# A nanobody against a Caulobacteraceae DUF2141 protein

The surface this nanobody covers is mostly loop, rich in prolines and hydrophobic side chains, with a few aromatic residues contributed by strands. It belongs to a DUF2141 domain-containing protein from Caulobacteraceae. Every structure and outcome here is a model's prediction, and none is an experimental result.

Target sequence: MLFLAAALLLLTTQAAPADSSVVVTFETGARTGSVMVALYDSEAAYNGGPAVARLAVPADGPVVARFDHLPAGDYAVKAFHDVNGDGRMNANPFGIPIEPYAFSNNAVGNMGPARWAAARFPVSGQTAQTISIR

Starting nanobody: QVQLVESGGGLVQAGGSLRLSCAASGYISSIAVMGWYRQAPGKERELVAGINLIFDFTYYADSVKGRFTISRDNAKNTVYLQMNSLKPEDTAVYYCAARSLRSSRYAYWGQGTQVTVSS

Folding the sequences together gives this model.
């Protein structure tokens, strides 16, 4: 599933100026499928709400996700590598390989996703993240 | 390096309920999946329910779907199996299992807890 910035009309909000950007570079193990990337702009969103943006980046070349036109603030990234391209997240979790996943700051969780406090990073202007997802 | 301790098993009449707990300790930051297997005498161990701890996806065997619920308590590093409408066919030793990101071949297992459902 691909979310493109083709919907400029859908991105107009009356919040602070949206002139910041995030560039996320993923270091993958496999070169098949796509890295599915979700960007969150608050702790509530990160903990079960909607992502502010999503991208799917093919893994057969440089794996770089760009998020432009963001208000300054705190953000966090969740990602998983859909190695087989099947998009299946609800299959028997013991019967198939666990697809690689990662969070911003290379944060780790404790029997769960990394906590917002560990994954969040400030965004003002152009901000970069490098995330290992193997 | 990961320890799993089950509790909550016992004897119950058909139609009754039990709640199993599995507390994880040790090097648990690597754990991505937890779940419950069961093994009745003379039968192979079978997966009953599972949860992906990263994305909260759940799985249930057809024989227990609608009757059993897997859940987790983030603060206690514990996964639960709520078993309702129990049948004699549910009688088995129930094992907690955990799986790390690294490989499907390296599952951690608890000691097992007996569940006996009398008719």
């Amino acid at each position: 599933m691909l979310f493109l910035a083709a919907a400029l009309l859908l991105l107009t909000t009356q919040a602070a100026p949206a002139d910041s950007s995030v560039v996320v570079t993923f270091e993958t193990g496999a070169r098949t499928g796509s890295v599915m990337v979700a960007l969150y702009d608050s702790e509530a969103a990160y903990n079960g709400g909607p992502a502010v943006a999503r991208l799917a980046v093919p893994a057969d070349g440089p794996v770089v996700a760009r998020f432009d036109h963001l208000p300054a603030g705190d953000y966090a990234v969740k990602a998983f590598h859909d190695v087989n391209g099947d998009g299946r997240m609800n299959a028997n979790p013991f019967g198939i390989p666990i697809e690689p996943y990662a969070f911003s700051n290379n944060a780790v969780g404790n029997m769960g996703p990394a906590r917002w406090a560990a994954a969040r990073f400030p965004v003002s202007g152009q901000t970069a993240q490098t995330i290992s997802i193997r | 390096q990961v320890q799993l301790v089950e509790s909550g098993g016992g004897l119950v009449q058909a139609g009754g309920s039990l709640r199993l707990s599995c507390a994880a300790s040790g090097y648990i930051s690597s754990i991505a999946v937890m779940g419950w297997y069961r093994q009745a005498p003379g039968k192979e161990r079978e997966l009953v329910a599972g949860i992906n701890l990263i994305f909260d996806f759940t799985y249930y065997a057809d024989s227990v779907k609608g009757r059993f619920t897997i859940s987790r308590d983030n603060a206690k590093n514990t996964v639960y199996l709520q078993m309702n409408s129990l049948k004699p066919e549910d009688t088995a030793v129930y094992y907690c299992a955990a799986r790390s990101l690294r490989s499907s071949r390296y599952a951690y297992w608890g000691q097992g807890t007996q569940v006996t459902v009398s008719s």

Residues are numbered sequentially along each chain, not by an antibody scheme. At the start, the target's Met111 lies among side chains from CDR1, CDR2 and the framework. The target loop carrying Pro93, Phe94 and Ile98 meets the binder's Val33 and Arg99, while all three CDRs reach the target's Tyr101. Each design is compared with the baseline, meaning the best design so far.

1. Alanine in place of Ile31, leucine in place of Ala32 and methionine in place of Ile54 together weaken predicted binding. In the baseline, Ile31 grazes the target's Met111, Ala32 rests against its Ile98 and Tyr101, and Ile54 against its Tyr101 and Gly112. The mutant cannot be placed reliably on the target. Reshaping two neighbors of that tyrosine may spoil the fit, but no single mutation can be blamed, and the baseline stays.

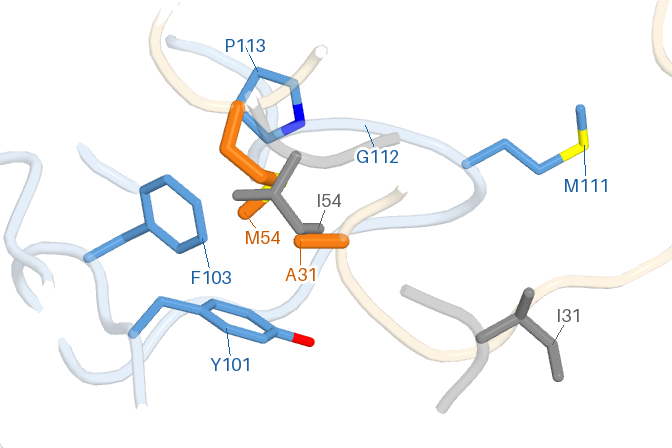
Methionine in place of Ile54 and alanine in place of Ile31 near the target's Tyr101, Met111 and Gly112, with old side chains gray, new ones orange and target residues blue. Dashes in these pictures mark polar contacts in a single prediction; a bond that most other predictions lack is treated as absent in the text.

2. When tyrosine in place of Leu101 is introduced into the baseline's CDR3, predicted binding is essentially unchanged. The leucine lies against the target's Ile98, Pro100 and Tyr101. The tyrosine gives up Ile98, keeps the other two and reaches the target's Arg134, hydrogen bonding to its backbone. Gain and loss may simply cancel, and leucine is retained.

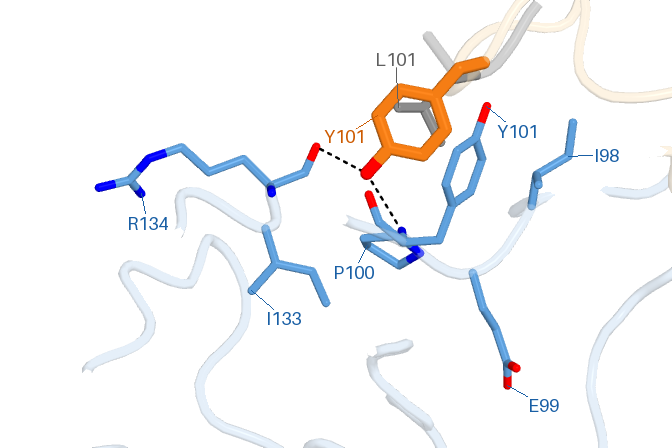
Tyrosine in place of Leu101, with the target's Ile98, Pro100, Tyr101 and Arg134.

3. With threonine in place of Ile28, the modelled interface is likely far better than the baseline's. This CDR1 isoleucine sits against the target's Asn110 and Met111. Threonine keeps the branched shape and the methionine contact, and adds a hydrogen bond to Asn110. A hydroxyl presumably suits that polar neighbor better than hydrocarbon does. This design becomes the baseline.

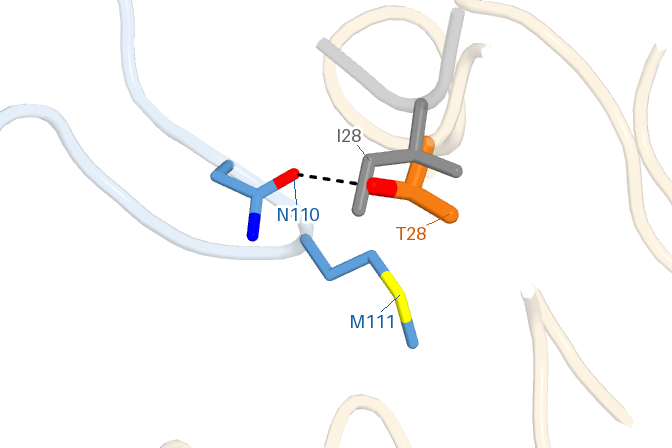
Threonine in place of Ile28, with the target's Asn110 and Met111.

4. Leucine in place of Ile54 looks, in silico, like a large downgrade. The CDR2 isoleucine fits against the target's Tyr101 and Gly112, whereas the leucine variant has no dependable binding pose. The two side chains are isomers, which points to shape: branching at the beta carbon may matter here. Methionine, part of the first design, also lacks that branch. Ile54 stays.

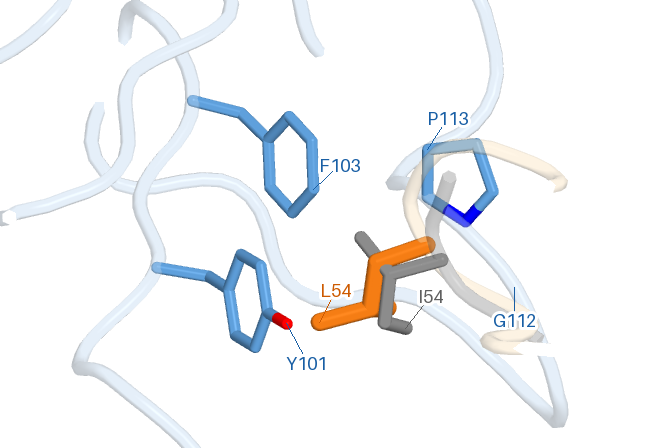
Leucine in place of Ile54, with the target's Tyr101, Phe103, Gly112 and Pro113.

5. The variant with glutamate in place of Ser100 seems to have much lower predicted affinity than the baseline. Both residues only brush the target's Ile98, though the binder's Ala32 loses its contact with the target's Tyr101. The contacts do little to explain so large a drop; a longer, charged side chain might disturb CDR3 and its neighbors. The serine is kept.

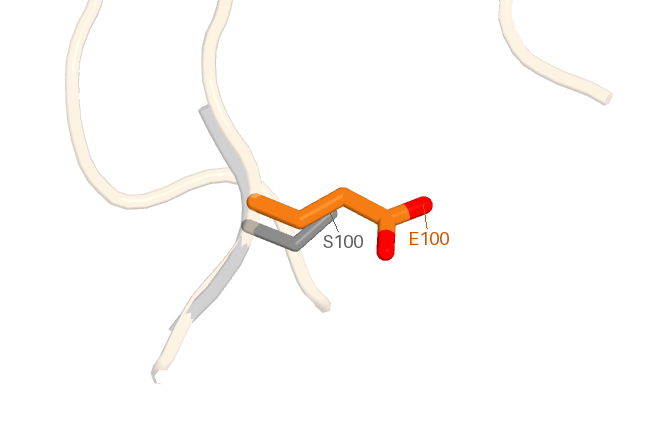
Glutamate in place of Ser100, with no target residue close enough to be drawn.

6. Isoleucine in place of Leu101 leaves predicted binding about the same. Either side chain leans on the target's Tyr101. Unlike position 54, this CDR3 site appears indifferent to where the chain branches, perhaps needing only some nonpolar bulk, which tyrosine also supplies. The baseline is unchanged.

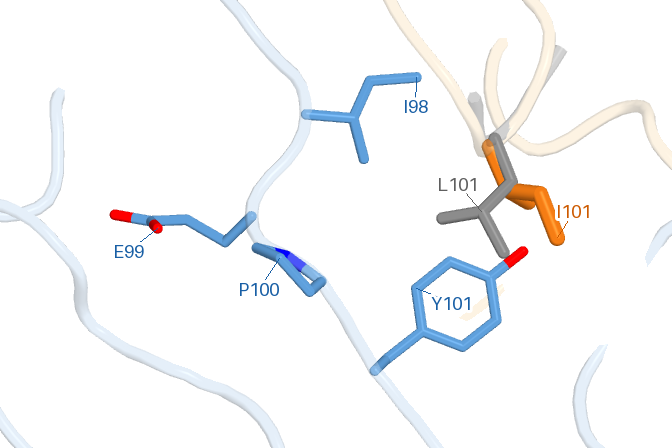
Isoleucine in place of Leu101, with the target's Ile98, Pro100 and Tyr101.

7. When arginine in place of Phe57 goes into the baseline, predicted binding improves. The CDR2 phenylalanine lies on the target's Met89, which the arginine hardly reaches, so the contacts do not account for the gain. Possibly this edge of the interface is better served by a flexible side chain that tolerates water. Arg57 is carried forward.

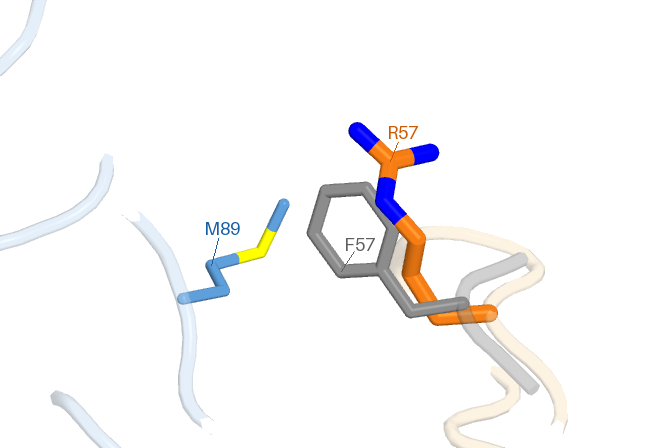
Arginine in place of Phe57, with the target's Met89.

8. With phenylalanine in place of Val33, the computed interface is likely worse than the baseline's. The CDR1 valine nestles against the target's Pro93, Phe94 and Ile98. The ring meets the target's Ile96 and Pro97 instead, and the binder's Arg99 loses its hydrogen bond to the Ile96 backbone. Phenylalanine is probably too large for the valine's niche, and Val33 remains.

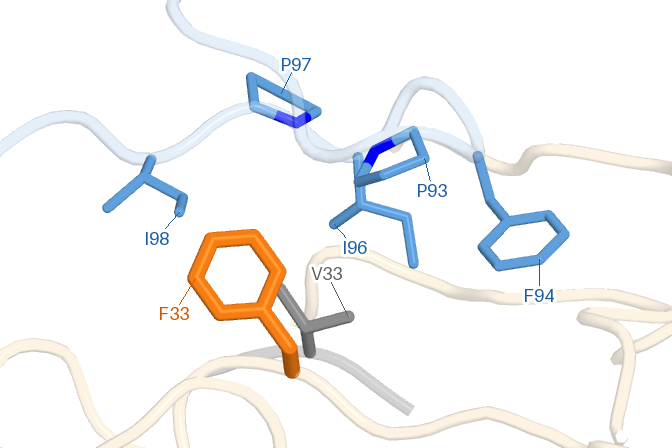
Phenylalanine in place of Val33, with the target's Pro93, Phe94, Ile96, Pro97 and Ile98.

9. Threonine in place of Ser29, glycine in place of Ala32 and arginine in place of Gly35, all in CDR1, compute as a large step down. The backbone hydrogen bond from position 29 to the target's Asn110 disappears, and position 32 now scarcely meets the target's Tyr101. Position 35 trades a faint contact with the target's Phe94 for an equally faint one with Ile98. The whole binder shifts: its Met34 gains the target's Met111, but its Val33 leaves Pro93 and Phe94, and its Tyr37 also leaves Phe94. The bulky arginine could be pushing that loop away, although the three effects cannot be separated. None is kept.

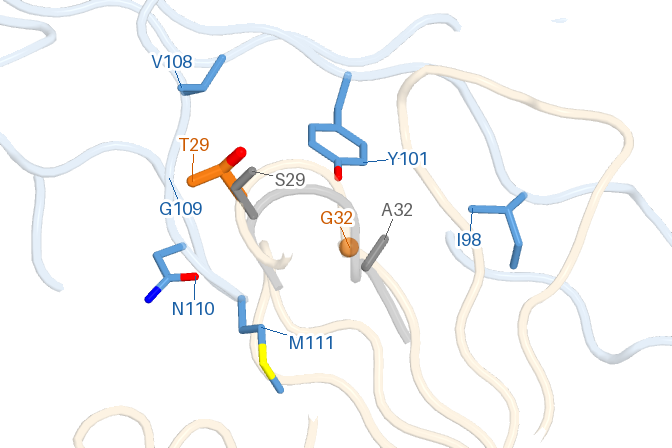
Threonine in place of Ser29 and glycine in place of Ala32, with the target's Ile98, Tyr101, Gly109 and Asn110.

10. With tyrosine in place of Leu53, aspartate in place of Phe55 and valine in place of Arg57, predicted affinity appears much lower than the baseline's. Leu53 normally contacts the target's Met111, Phe55 fits among its Phe80, Met89 and Tyr101, and Arg57 just grazes its Met89. No convincing pose emerges for this CDR2 mutant. A carboxylate in that hydrophobic cluster is a plausible cause, but it is not tested alone. The baseline stands.

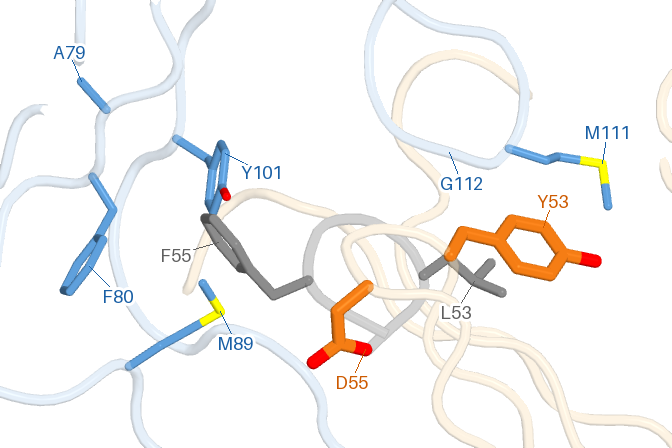
Tyrosine in place of Leu53 and aspartate in place of Phe55, with the target's Phe80, Met89, Tyr101 and Met111.

11. Asparagine in place of Gly35, glutamate in place of Tyr59 and isoleucine in place of Leu101 together strengthen predicted binding. Where glycine only skims the target's Phe94, Asn35 hydrogen bonds to the backbone of Pro93. Position 59, in CDR2, moves from the target's Asn92 and Pro93 to Pro93 and Phe94. Ile101 keeps the target's Pro100 and Tyr101 but not Ile98. The binder's Asn52 and Phe55 both gain the target's Ala91, the asparagine with a hydrogen bond to its backbone. Meanwhile, the binder's Val33 and Tyr37 lose Phe94, and its Phe55 loses Phe80. The new backbone hydrogen bonds may outweigh the lost packing. Ile101 alone was neutral earlier, which hints at the other two mutations, but all three enter the baseline.

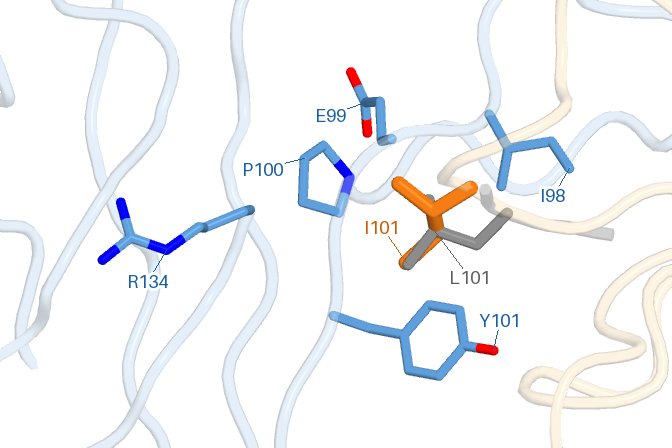
Isoleucine in place of Leu101, with the target's Ile98, Pro100, Tyr101 and Arg134.

12. When leucine in place of Ile51 is introduced, modelled binding hardly changes. Both versions of this CDR2 residue make only glancing contact with the target's Pro93, so the target probably senses little of the difference in shape. Ile51 is retained.

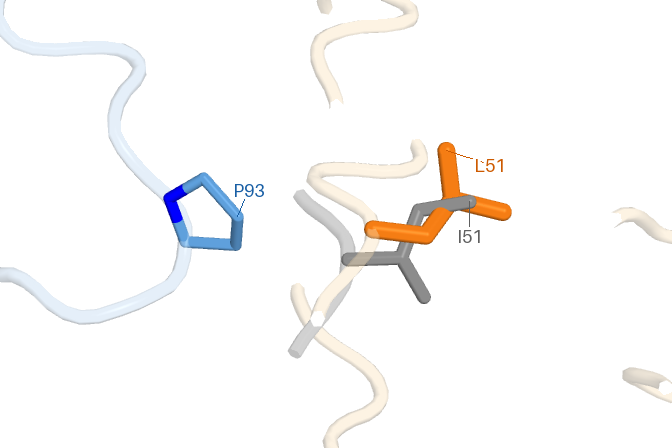
Leucine in place of Ile51, with the target's Pro93.

13. With asparagine in place of Thr28, threonine in place of Leu53 and tyrosine in place of Ser104, the predicted interface is likely far worse than the baseline's. Thr28 hydrogen bonds to the target's Asn110 and shares Met111 with Leu53, while Ser104, in CDR3, sits against the target's Pro97. The mutant settles into no trustworthy pose. It may suffer from two more polar neighbors for the methionine, from a large ring beside the proline, or from both. All three mutations are dropped.

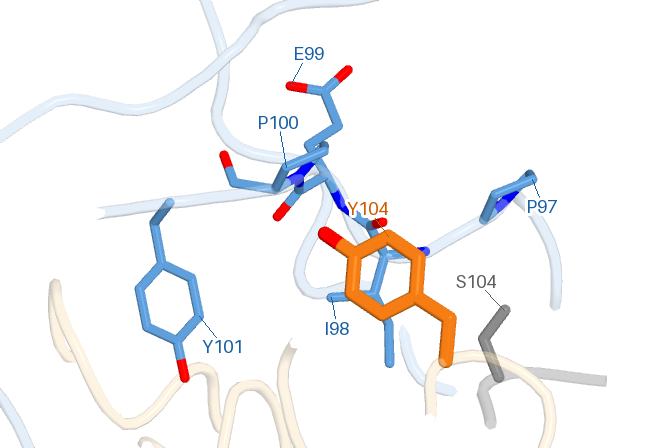
Tyrosine in place of Ser104, with the target's Pro97, Ile98 and Pro100.

14. Asparagine in place of Asp56 looks like a wash in the computation. Neither residue holds a consistent contact with the target, so the charge at this CDR2 position seems to matter little. The binder's Phe55 regains the target's Phe80, and its Ser104 hydrogen bonds to the target's Ile98 backbone, without evident benefit. Asp56 stays.

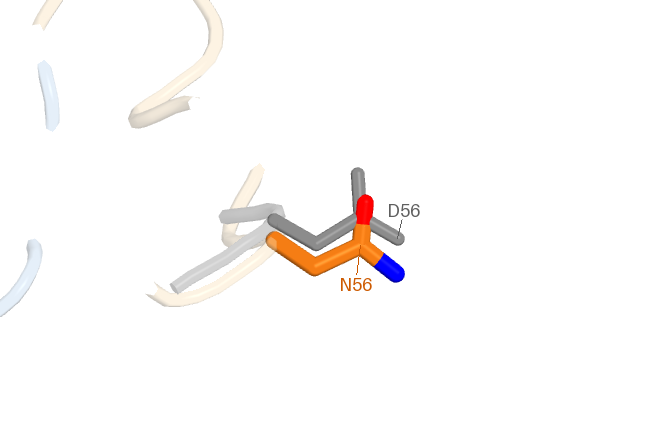
Asparagine in place of Asp56, with no target residue near enough to be shown.

15. The variant with serine in place of Asn35 has seemingly lower predicted affinity than the baseline. The hydrogen bond to the target's Pro93 backbone is gone, and serine makes no lasting contact of its own. The binder's Asn52 picks up Pro93 without making up the loss. Serine is probably too short to span the gap, which supports a contribution from asparagine in design 11. Asn35 is kept.

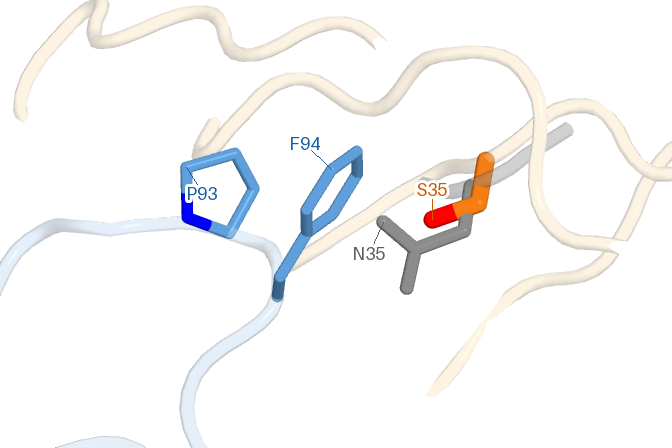
Serine in place of Asn35, with the target's Pro93 and Phe94.

The best design overall is design 11, which differs from the start by Thr28, Asn35, Arg57, Glu59 and Ile101. It is predicted to bind far better than the starting nanobody, with a confidently modelled interface.

Final nanobody: QVQLVESGGGLVQAGGSLRLSCAASGYTSSIAVMNWYRQAPGKERELVAGINLIFDRTEYADSVKGRFTISRDNAKNTVYLQMNSLKPEDTAVYYCAARSIRSSRYAYWGQGTQVTVSS

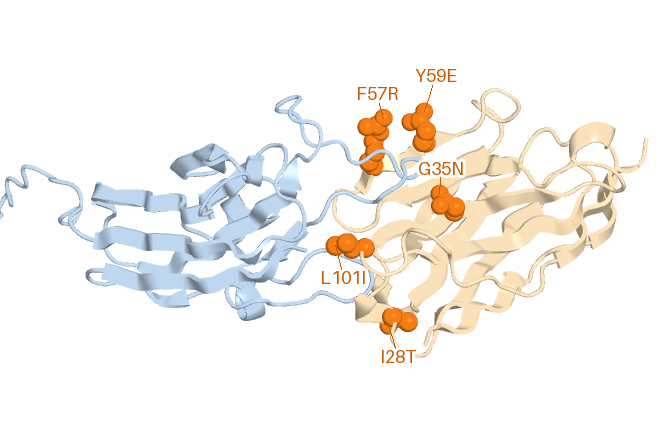
The final complex, with the target pale blue, the binder pale orange and the side chains that differ from the start as orange spheres.

The predictions favor a binder that pairs close nonpolar packing with a few well-placed hydrogen bonds. Around the target's Asn110 and Met111, they favor threonine at binder position 28, which serves both residues. The binder's Ala24, Ile31, Leu53 and Asn77 also surround the methionine, and its Arg72 hydrogen bonds to the backbone there. Around the target's Tyr101, the favored arrangement keeps the binder's small Ala32, beta-branched Ile54 and aromatic Phe55, although only position 54 is tested alone. Binder position 101 accepts leucine, isoleucine or tyrosine.

Along the target loop from Ala91 to Ile98, the predictions favor a compact Val33 on the binder, with Asn35, Asn52 and Arg99 reaching the target's backbone. Arginine is preferred to phenylalanine at binder position 57, while Glu59 is supported only in combination. The mutations to avoid on the binder are leucine at 54, phenylalanine at 33, serine in place of Asn35 and glutamate at 100. Combinations that rework the side chains around the target's Met111 and Tyr101 are also consistently predicted to weaken binding.